Engineer: The site on this phasin protein from the Telluria group is mostly helical, with aromatic and aliphatic side chains lying among acidic and polar ones. A binder has to cover the greasy parts without burying charges unpaired. Ours is a nanobody, and numbering runs sequentially along each chain.

The target is: MANPNMDGYWLAFSQAYFAADQERDYFEGLAKSSILEEDKIRFFQAALQLKGLVSQMESANAAAIDRFNKTSLKGPSDDTLATAKTLATAFAAKIAVTAKTQTAVTLTTKFLSEWTKLGAD

The starting nanobody is: DVQLVESGGGLVQAGGSLRLSCAASGFTFSNDVSYWGRQAPGKGREWVSGITWSGTPFAYASSVKGRFTISRDNAKNTLYLQMNNLKPEDTALYYCVKIVFYSDRGRGPITPFQYWGQGTQVTVSS

Structure prediction before any mutation:
Amino acid sequence: MANPNMDGYWLAFSQAYFAADQERDYFEGLAKSSILEEDKIRFFQAALQLKGLVSQMESANAAAIDRFNKTSLKGPSDDTLATAKTLATAFAAKIAVTAKTQTAVTLTTKFLSEWTKLGAD
Amino acid sequence: DVQLVESGGGLVQAGGSLRLSCAASGFTFSNDVSYWGRQAPGKGREWVSGITWSGTPFAYASSVKGRFTISRDNAKNTLYLQMNNLKPEDTALYYCVKIVFYSDRGRGPITPFQYWGQGTQVTVSS
Repeated sequence: MANPNMDGYWLAFSQAYFAADQERDYFEGLAKSSILEEDKIRFFQAALQLKGLVSQMESANAAAIDRFNKTSLKGPSDDTLATAKTLATAFAAKIAVTAKTQTAVTLTTKFLSEWTKLGAD
Repeated sequence: DVQLVESGGGLVQAGGSLRLSCAASGFTFSNDVSYWGRQAPGKGREWVSGITWSGTPFAYASSVKGRFTISRDNAKNTLYLQMNNLKPEDTALYYCVKIVFYSDRGRGPITPFQYWGQGTQVTVSS
């Protein structure tokens, strides 16, 4: 039988990761299709900020998996998994519907701040 | 009908190399995230390494970092794990997992689906 906690963790992270990268791509597309120079700059800058945050999400994921692999369970606790699922689901739902650049960056920054704390005690 | 089939396992001496493959079929997708896991007898499952749809590898277990390399060939719809400098503690059933993301219009809420392979045995002798 598979270890459901690590499988569930990876699924939760992947959901959040894809949602953030999808929003980065959306803003990049808006930058390319915008006529006004101010809009082009605004959307391109947001896409760059999200690209950096997505890269930091990758690093936070690697650190979390390393911590989990050092435990006897080789995975997160039930509480850590529940927290990860809650964070990822809420983030994915909120970022998927926003067209506001500042909101997307703020949501992703808050998500990353909470994600880096998973299993760290 | 989605299938993941691993291959490339076998018996190898310590210090040797193997290349595992995970061929996927029955998919229609633009994005997925994949990983290799392993399970040694009497032990829990260990997540080994993951890779994005663009081919950027990320996150290696510390026990394999520097020795294993994940990659993918999207034209062949195949995931790879190159394993070098193998050690007896690498002995395990190795399996691939793909997470495929679907959305209605390429943006908006996503629905992940997780697909599993049956695994391929790697045995490293001293």

Analyst: Every structure and binding outcome here is predicted, and none is measured.

Engineer: The first round makes Y35N in the binder's CDR1. Is that a stronger or weaker binder than the start?

Analyst: Much weaker, by prediction. Y35 hydrogen-bonds to target D7 and lies against target W10, whereas the variant has no reliable placement. Asparagine is probably too short and polar to replace the ring in this arrangement.

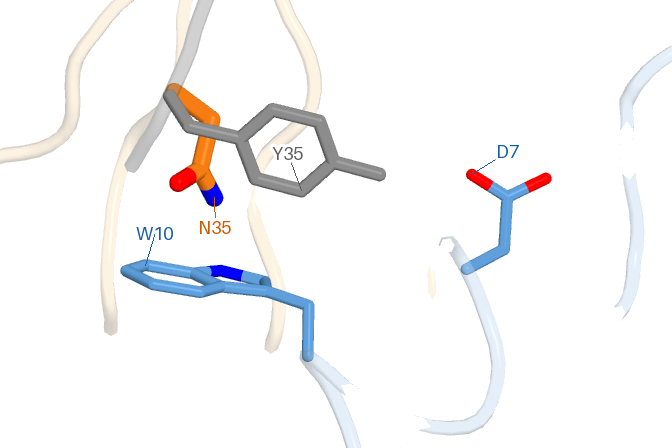
Y35N is overlaid on the earlier pose, with the old side chain gray, the new one orange and target D7 and W10 blue. Here and below, any dashes link polar atoms that lie close in one sampled model; the discussion ignores those that don't recur across predictions.

Engineer: Does Y35D, with I99R, F101I and G106S in CDR3, make the association less stable?

Analyst: Yes, far less stable in the model, which finds no convincing complex. Besides removing Y35, this puts a charge where I99 meets target W10, L11 and S14. It also alters F101, which rests on target S14 and F18, and G106, whose backbone bonds to target Q22. Burying charges may be costly, but no change is isolated.

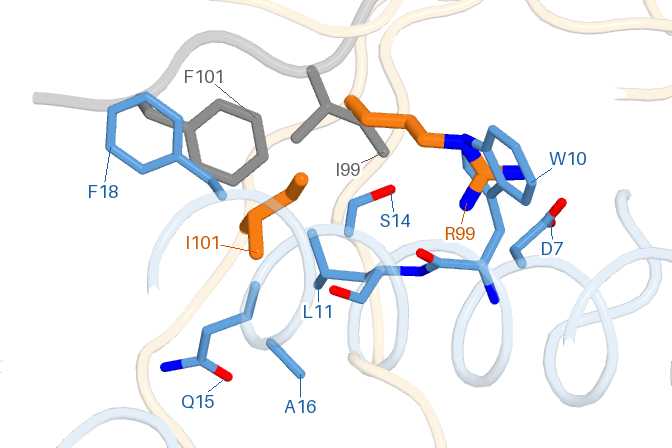
F101I and I99R are overlaid on the earlier pose near target W10, L11, S14 and F18.

Engineer: Would Y35D help or hurt alongside F58T in CDR2, and G106R and P112E in CDR3?

Analyst: Neither, really, though the predicted pose is different. D35 now bonds to target S14 and touches target F18. Position 58 trades target W10 and F13 for a graze of L11, while 106 and 112 let go of target Q22 and L11. The new arrangement may compensate for those losses. The start remains the incumbent, our best design so far.

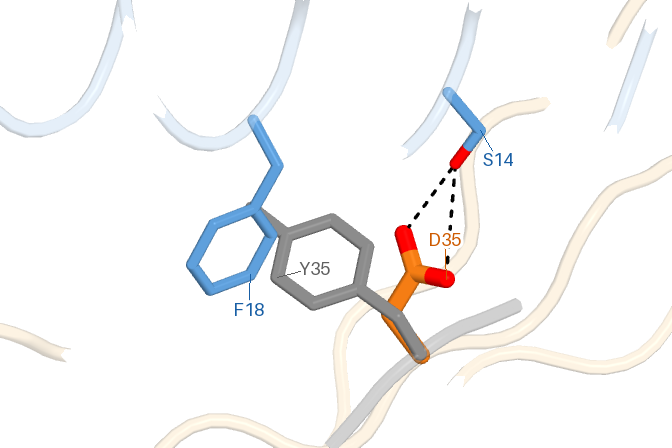
Y35D appears with target S14 and F18, the old binder overlaid on the new pose.

Engineer: What does V33R, in CDR1, do to binding?

Analyst: It sharply weakens predicted binding. V33 sits against target W10, and with arginine no dependable pose emerges. A long, charged side chain seems poorly suited to this aromatic patch.

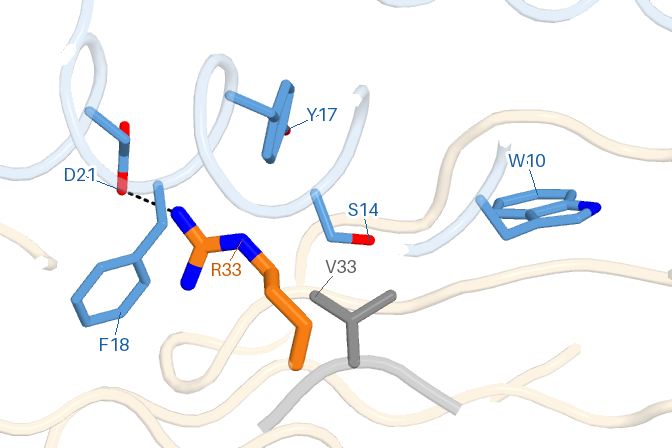
V33R is shown with target W10, S14, Y17, F18 and D21.

Engineer: Does combining V33F, S54K in CDR2, and F101I and S103Y in CDR3 leave binding unchanged?

Analyst: No, computed binding goes up, and this becomes the incumbent. Where valine reaches only target W10, F33 spans W10, F13, S14 and Y17. Y103 turns serine's faint touch on target Q22 into packing against F18, Q22 and A96. K54 gains a hydrogen bond to target Y17, I101 keeps target F18, and binder R105 replaces R107 in the salt bridge to target E23. The new rings plausibly cover more of the helix, though the credit belongs to the set.

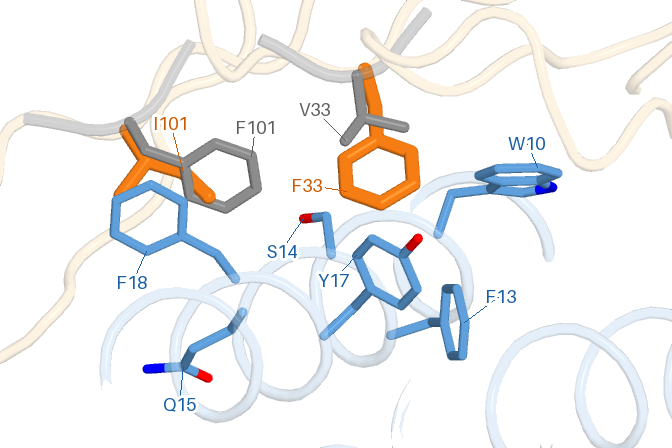
V33F and F101I are shown with target W10, F13, S14, Y17 and F18.

Engineer: Is a variant with Y35V, P57L in CDR2, I99Y and R105S stronger or weaker than the incumbent?

Analyst: Weaker, in the prediction. V35 keeps target W10 but loses D7, and Y99 keeps target W10 and L11 but loses S14. S105 gives up arginine's hold on target E23, Y26 and the backbone of A96 and T98. Binder R107 picks up E23 and Y26, and L57 newly meets target F13 and E58, but apparently that is not enough.

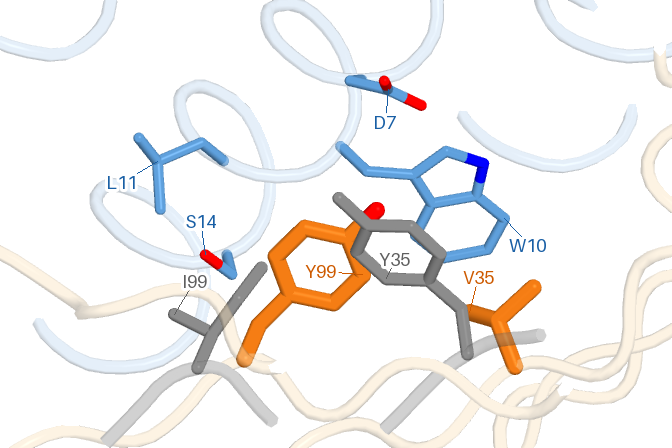
I99Y and Y35V are shown with target D7, W10, L11 and S14.

Engineer: Take N31S in CDR1, K54G, and V100I and Q114L in CDR3. Is the association less stable?

Analyst: Yes, the modelled association is less stable, and the pose shifts. Glycine loses the bond from K54 to target Y17. L114 touches target D7 and L11 but cannot make glutamine's hydrogen bond to the D7 backbone. S31 settles against target F18, and position 100 stays out of contact. Any of these changes could contribute.

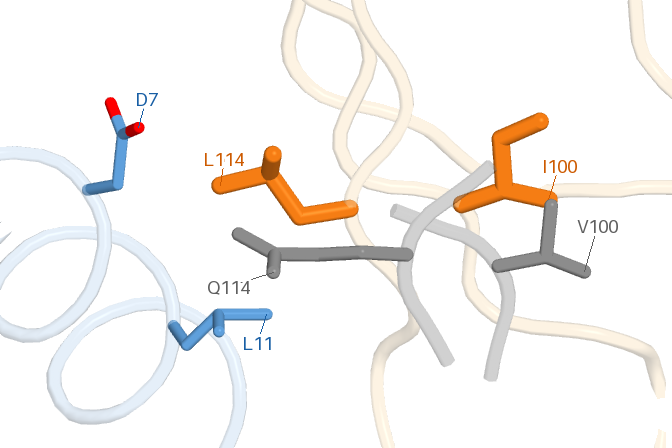
Q114L and V100I are shown with target D7 and L11.

Engineer: Would G50D, K54T and P57H in CDR2, plus P112Q, help or hurt?

Analyst: They are predicted to hurt badly, leaving no trustworthy pose. In the incumbent, G50 just brushes target W10, K54 bonds to target Y17, P57 has no steady partner and P112 rests on target L11 and Q15. An acid crowded against tryptophan is one possible cause, and losing a proline that shapes CDR3 is another.

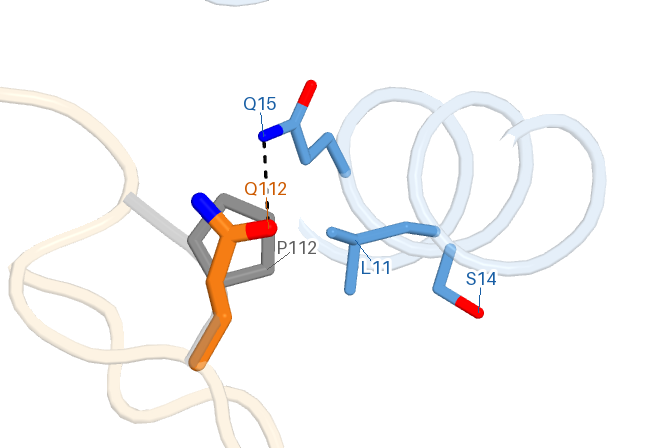
P112Q is shown with target L11, S14 and Q15.

Engineer: What does Q114K alone do to binding?

Analyst: Nothing notable; predicted binding holds steady and the incumbent stays. Lysine gives up both the bond to the target's D7 backbone and the contact with its L11, while other contacts rearrange. That suggests glutamine's interactions are dispensable.

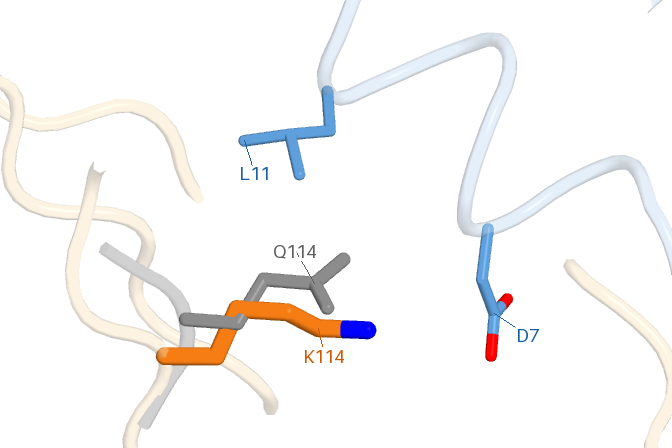
Q114K is shown with target D7 and L11.

Engineer: Do P57V, I101K, Y103I and P112K leave binding unchanged?

Analyst: No, expected binding falls steeply, and the binder cannot be placed with confidence. Lysines replace I101, which lies on target F18, and P112, which lies on target L11 and Q15. The Y103 ring over target F18, Q22 and A96 goes too. Charge on these largely nonpolar contacts is a likely problem, though not separately tested.

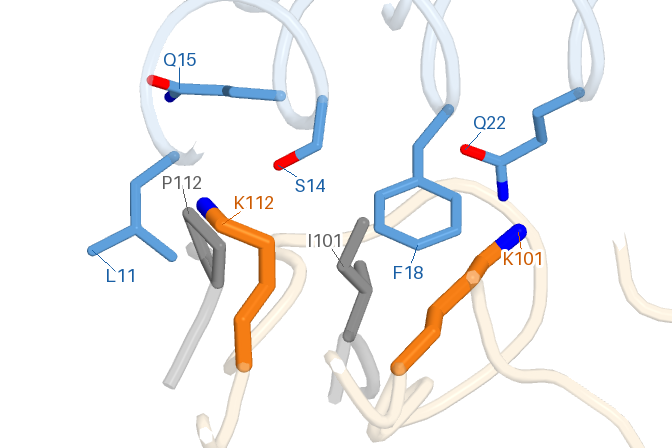
I101K and P112K are shown with target L11, Q15, F18 and Q22.

Engineer: Is the binder stronger or weaker with F33L, G50R, T56I in CDR2, and I99V?

Analyst: Far weaker, as modelled, with no settled pose. F33 and I99 both cover target W10 and S14 in the incumbent, and both shrink. Arginine adds bulk and charge beside that same tryptophan, while T56 has no regular contact to lose. Poorer filling, crowding or both could be responsible.

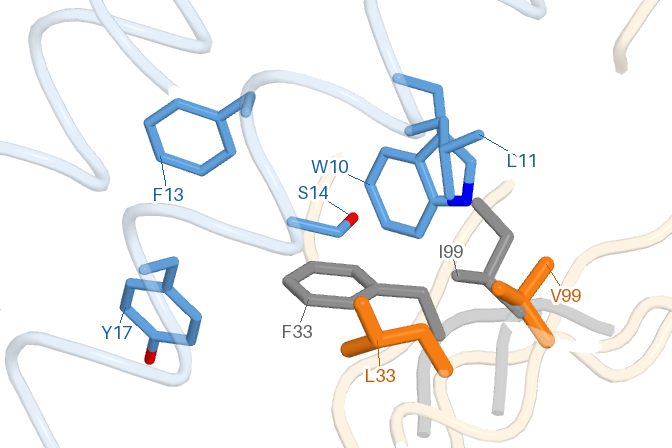
F33L and I99V are shown with target W10, L11, F13, S14 and Y17.

Engineer: Does Y103L by itself make the association less stable?

Analyst: Yes, predicted stability drops. Leucine still meets target F18 and Q22 but misses A96. Binder R105 also loses its salt bridge to target E23 and its bond to the target's T98 backbone. I infer that tyrosine's longer reach helps seat this stretch of CDR3, which hydrophobicity alone does not achieve.

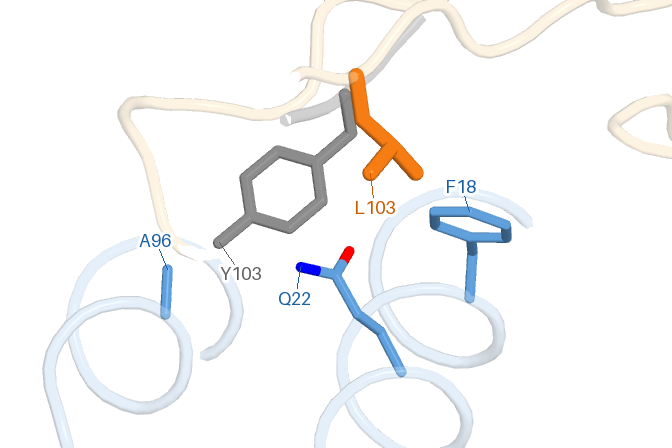
Y103L is shown with target F18, Q22 and A96.

Engineer: Would Y35R help or hurt together with I101N, Y103W and I110L in CDR3?

Analyst: Hurt, according to the prediction. R35 forms a salt bridge with target D7, N101 retains target F18, and W103 adds target A19. However, I110 lies against target F18, A19, A92 and A96 and bonds through its backbone to Q15, whereas L110 only skims Q15. That loss may outweigh the gains.

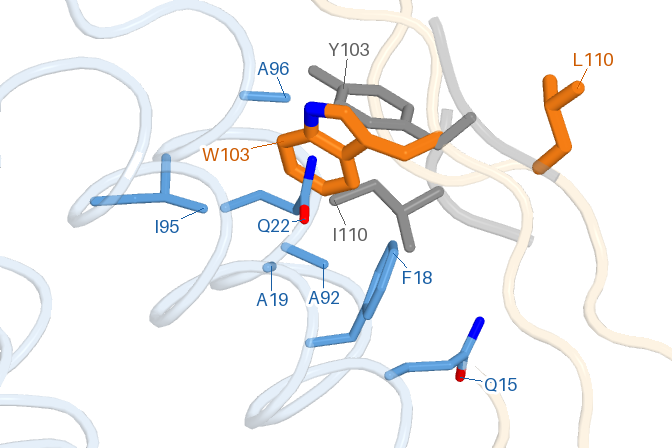
Y103W and I110L are shown with target Q15, F18, A19, Q22, A92 and A96.

Engineer: What do N31D, F33S, G50P and I99N do to binding?

Analyst: They greatly weaken computed binding, and no credible pose remains. Small polar groups replace F33 and I99, probably uncovering target W10, L11, F13 and Y17. Proline may also strain the backbone at 50, and D31 brings charge to a glancing contact with target F18 and Q22.

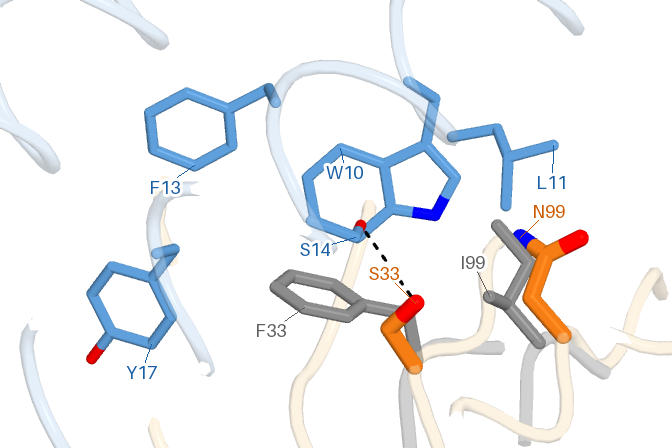
F33S and I99N are shown with target W10, L11, F13, S14 and Y17.

Engineer: Does Q114E leave binding unchanged?

Analyst: No, predicted binding goes up, so E114 joins the incumbent. The contacts do not readily explain it: glutamate loses the bond to the target's D7 backbone and only grazes its L11. Elsewhere, binder F33 trades target F13 for F18, and framework W47 gains target N3 and D7. Binder Y35 loses its hydrogen bond to D7, so that bond appears inessential.

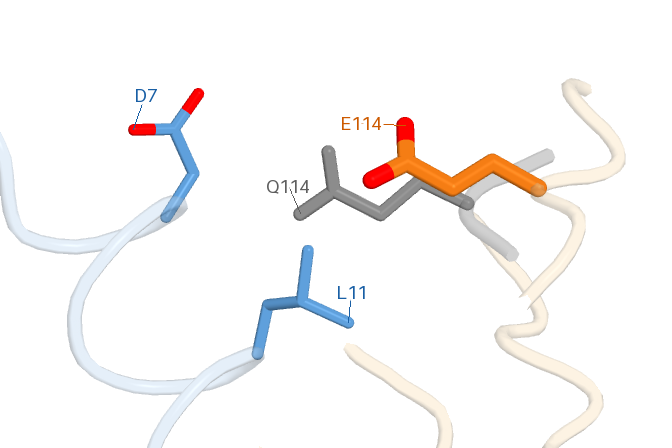
Q114E is shown with target D7 and L11.

Engineer: Is the T52N variant, in CDR2, stronger or weaker than this incumbent?

Analyst: Weaker, by computation. Threonine lightly touches target W10 and Y17, and asparagine keeps only the faint Y17 contact. Binder P57 also comes away from target Y17 and E58. The amide may disturb the loop without earning a hydrogen bond in return.

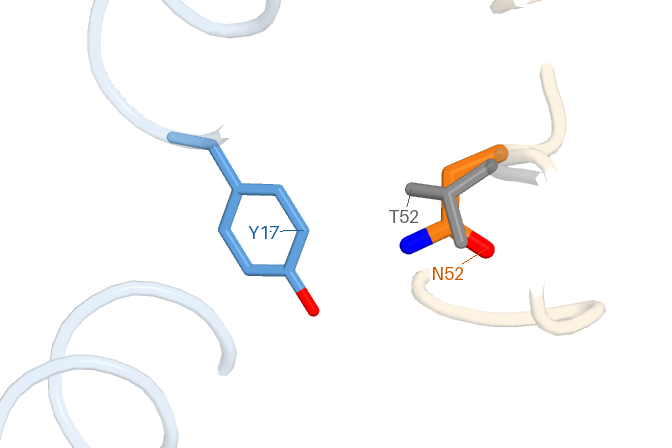
T52N is shown with target Y17.

Engineer: Does T52N make the association less stable in a round with F29S in CDR1, P57S and F58I?

Analyst: No, the predicted association becomes more stable, and all four changes carry forward. N52 now hydrogen-bonds to target Y17. S57 exchanges proline's packing on target F13, Y17 and E58 for a hydrogen bond to N61. Positions 29 and 58 have no lasting contact before or after, while binder F33 regains target W10 and F13. Since T52N alone is unfavorable, its effect seems to depend on its company. Perhaps removing proline frees CDR2 to orient the amide.

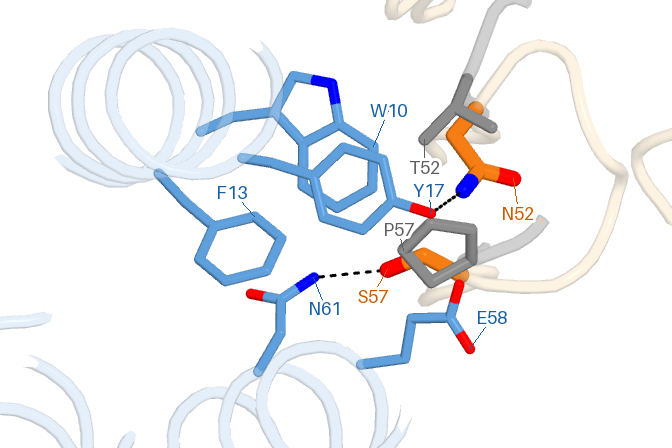
P57S and T52N are shown with target W10, F13, Y17, E58 and N61.

Engineer: Which design comes out best overall?

Analyst: That one, which is predicted to bind far better than the start. It carries F29S, V33F, T52N, S54K, P57S, F58I, F101I, S103Y and Q114E.

Its sequence is: DVQLVESGGGLVQAGGSLRLSCAASGFTSSNDFSYWGRQAPGKGREWVSGINWKGTSIAYASSVKGRFTISRDNAKNTLYLQMNNLKPEDTALYYCVKIVIYYDRGRGPITPFEYWGQGTQVTVSS

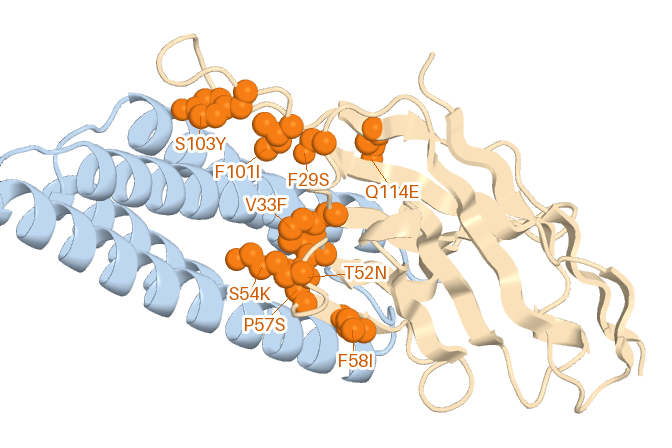
The whole final complex shows the target in pale blue, the binder in pale orange and side chains that differ from the start as orange spheres.

Engineer: So what does this target want from a binder?

Analyst: The predictions favor a nonpolar cover over target W10, L11, F13, Y17 and F18. The binder supplies it with rings at 33, 35, 47 and 53, isoleucines at 99 and 101, and proline at 112. Beside that core, they favor tyrosine over leucine at 103 to reach target A96, with I110 against target A19 and A96, and a CDR3 arginine paired with target E23.

Polar groups fit around the edge, where binder N52 and K54 bond to target Y17, K54 pairs with target D21, and S57 bonds to target N61, although these are supported only in combination. Glutamate is preferred at 114 for unclear reasons.

In this pose, the predictions argue against arginine at 33 and asparagine at 35. Less directly, because the changes come in groups, they discourage shrinking F33, replacing G50, or putting charge at 99 and 101. They favor keeping the greasy center covered and placing polar side chains where a partner is within reach.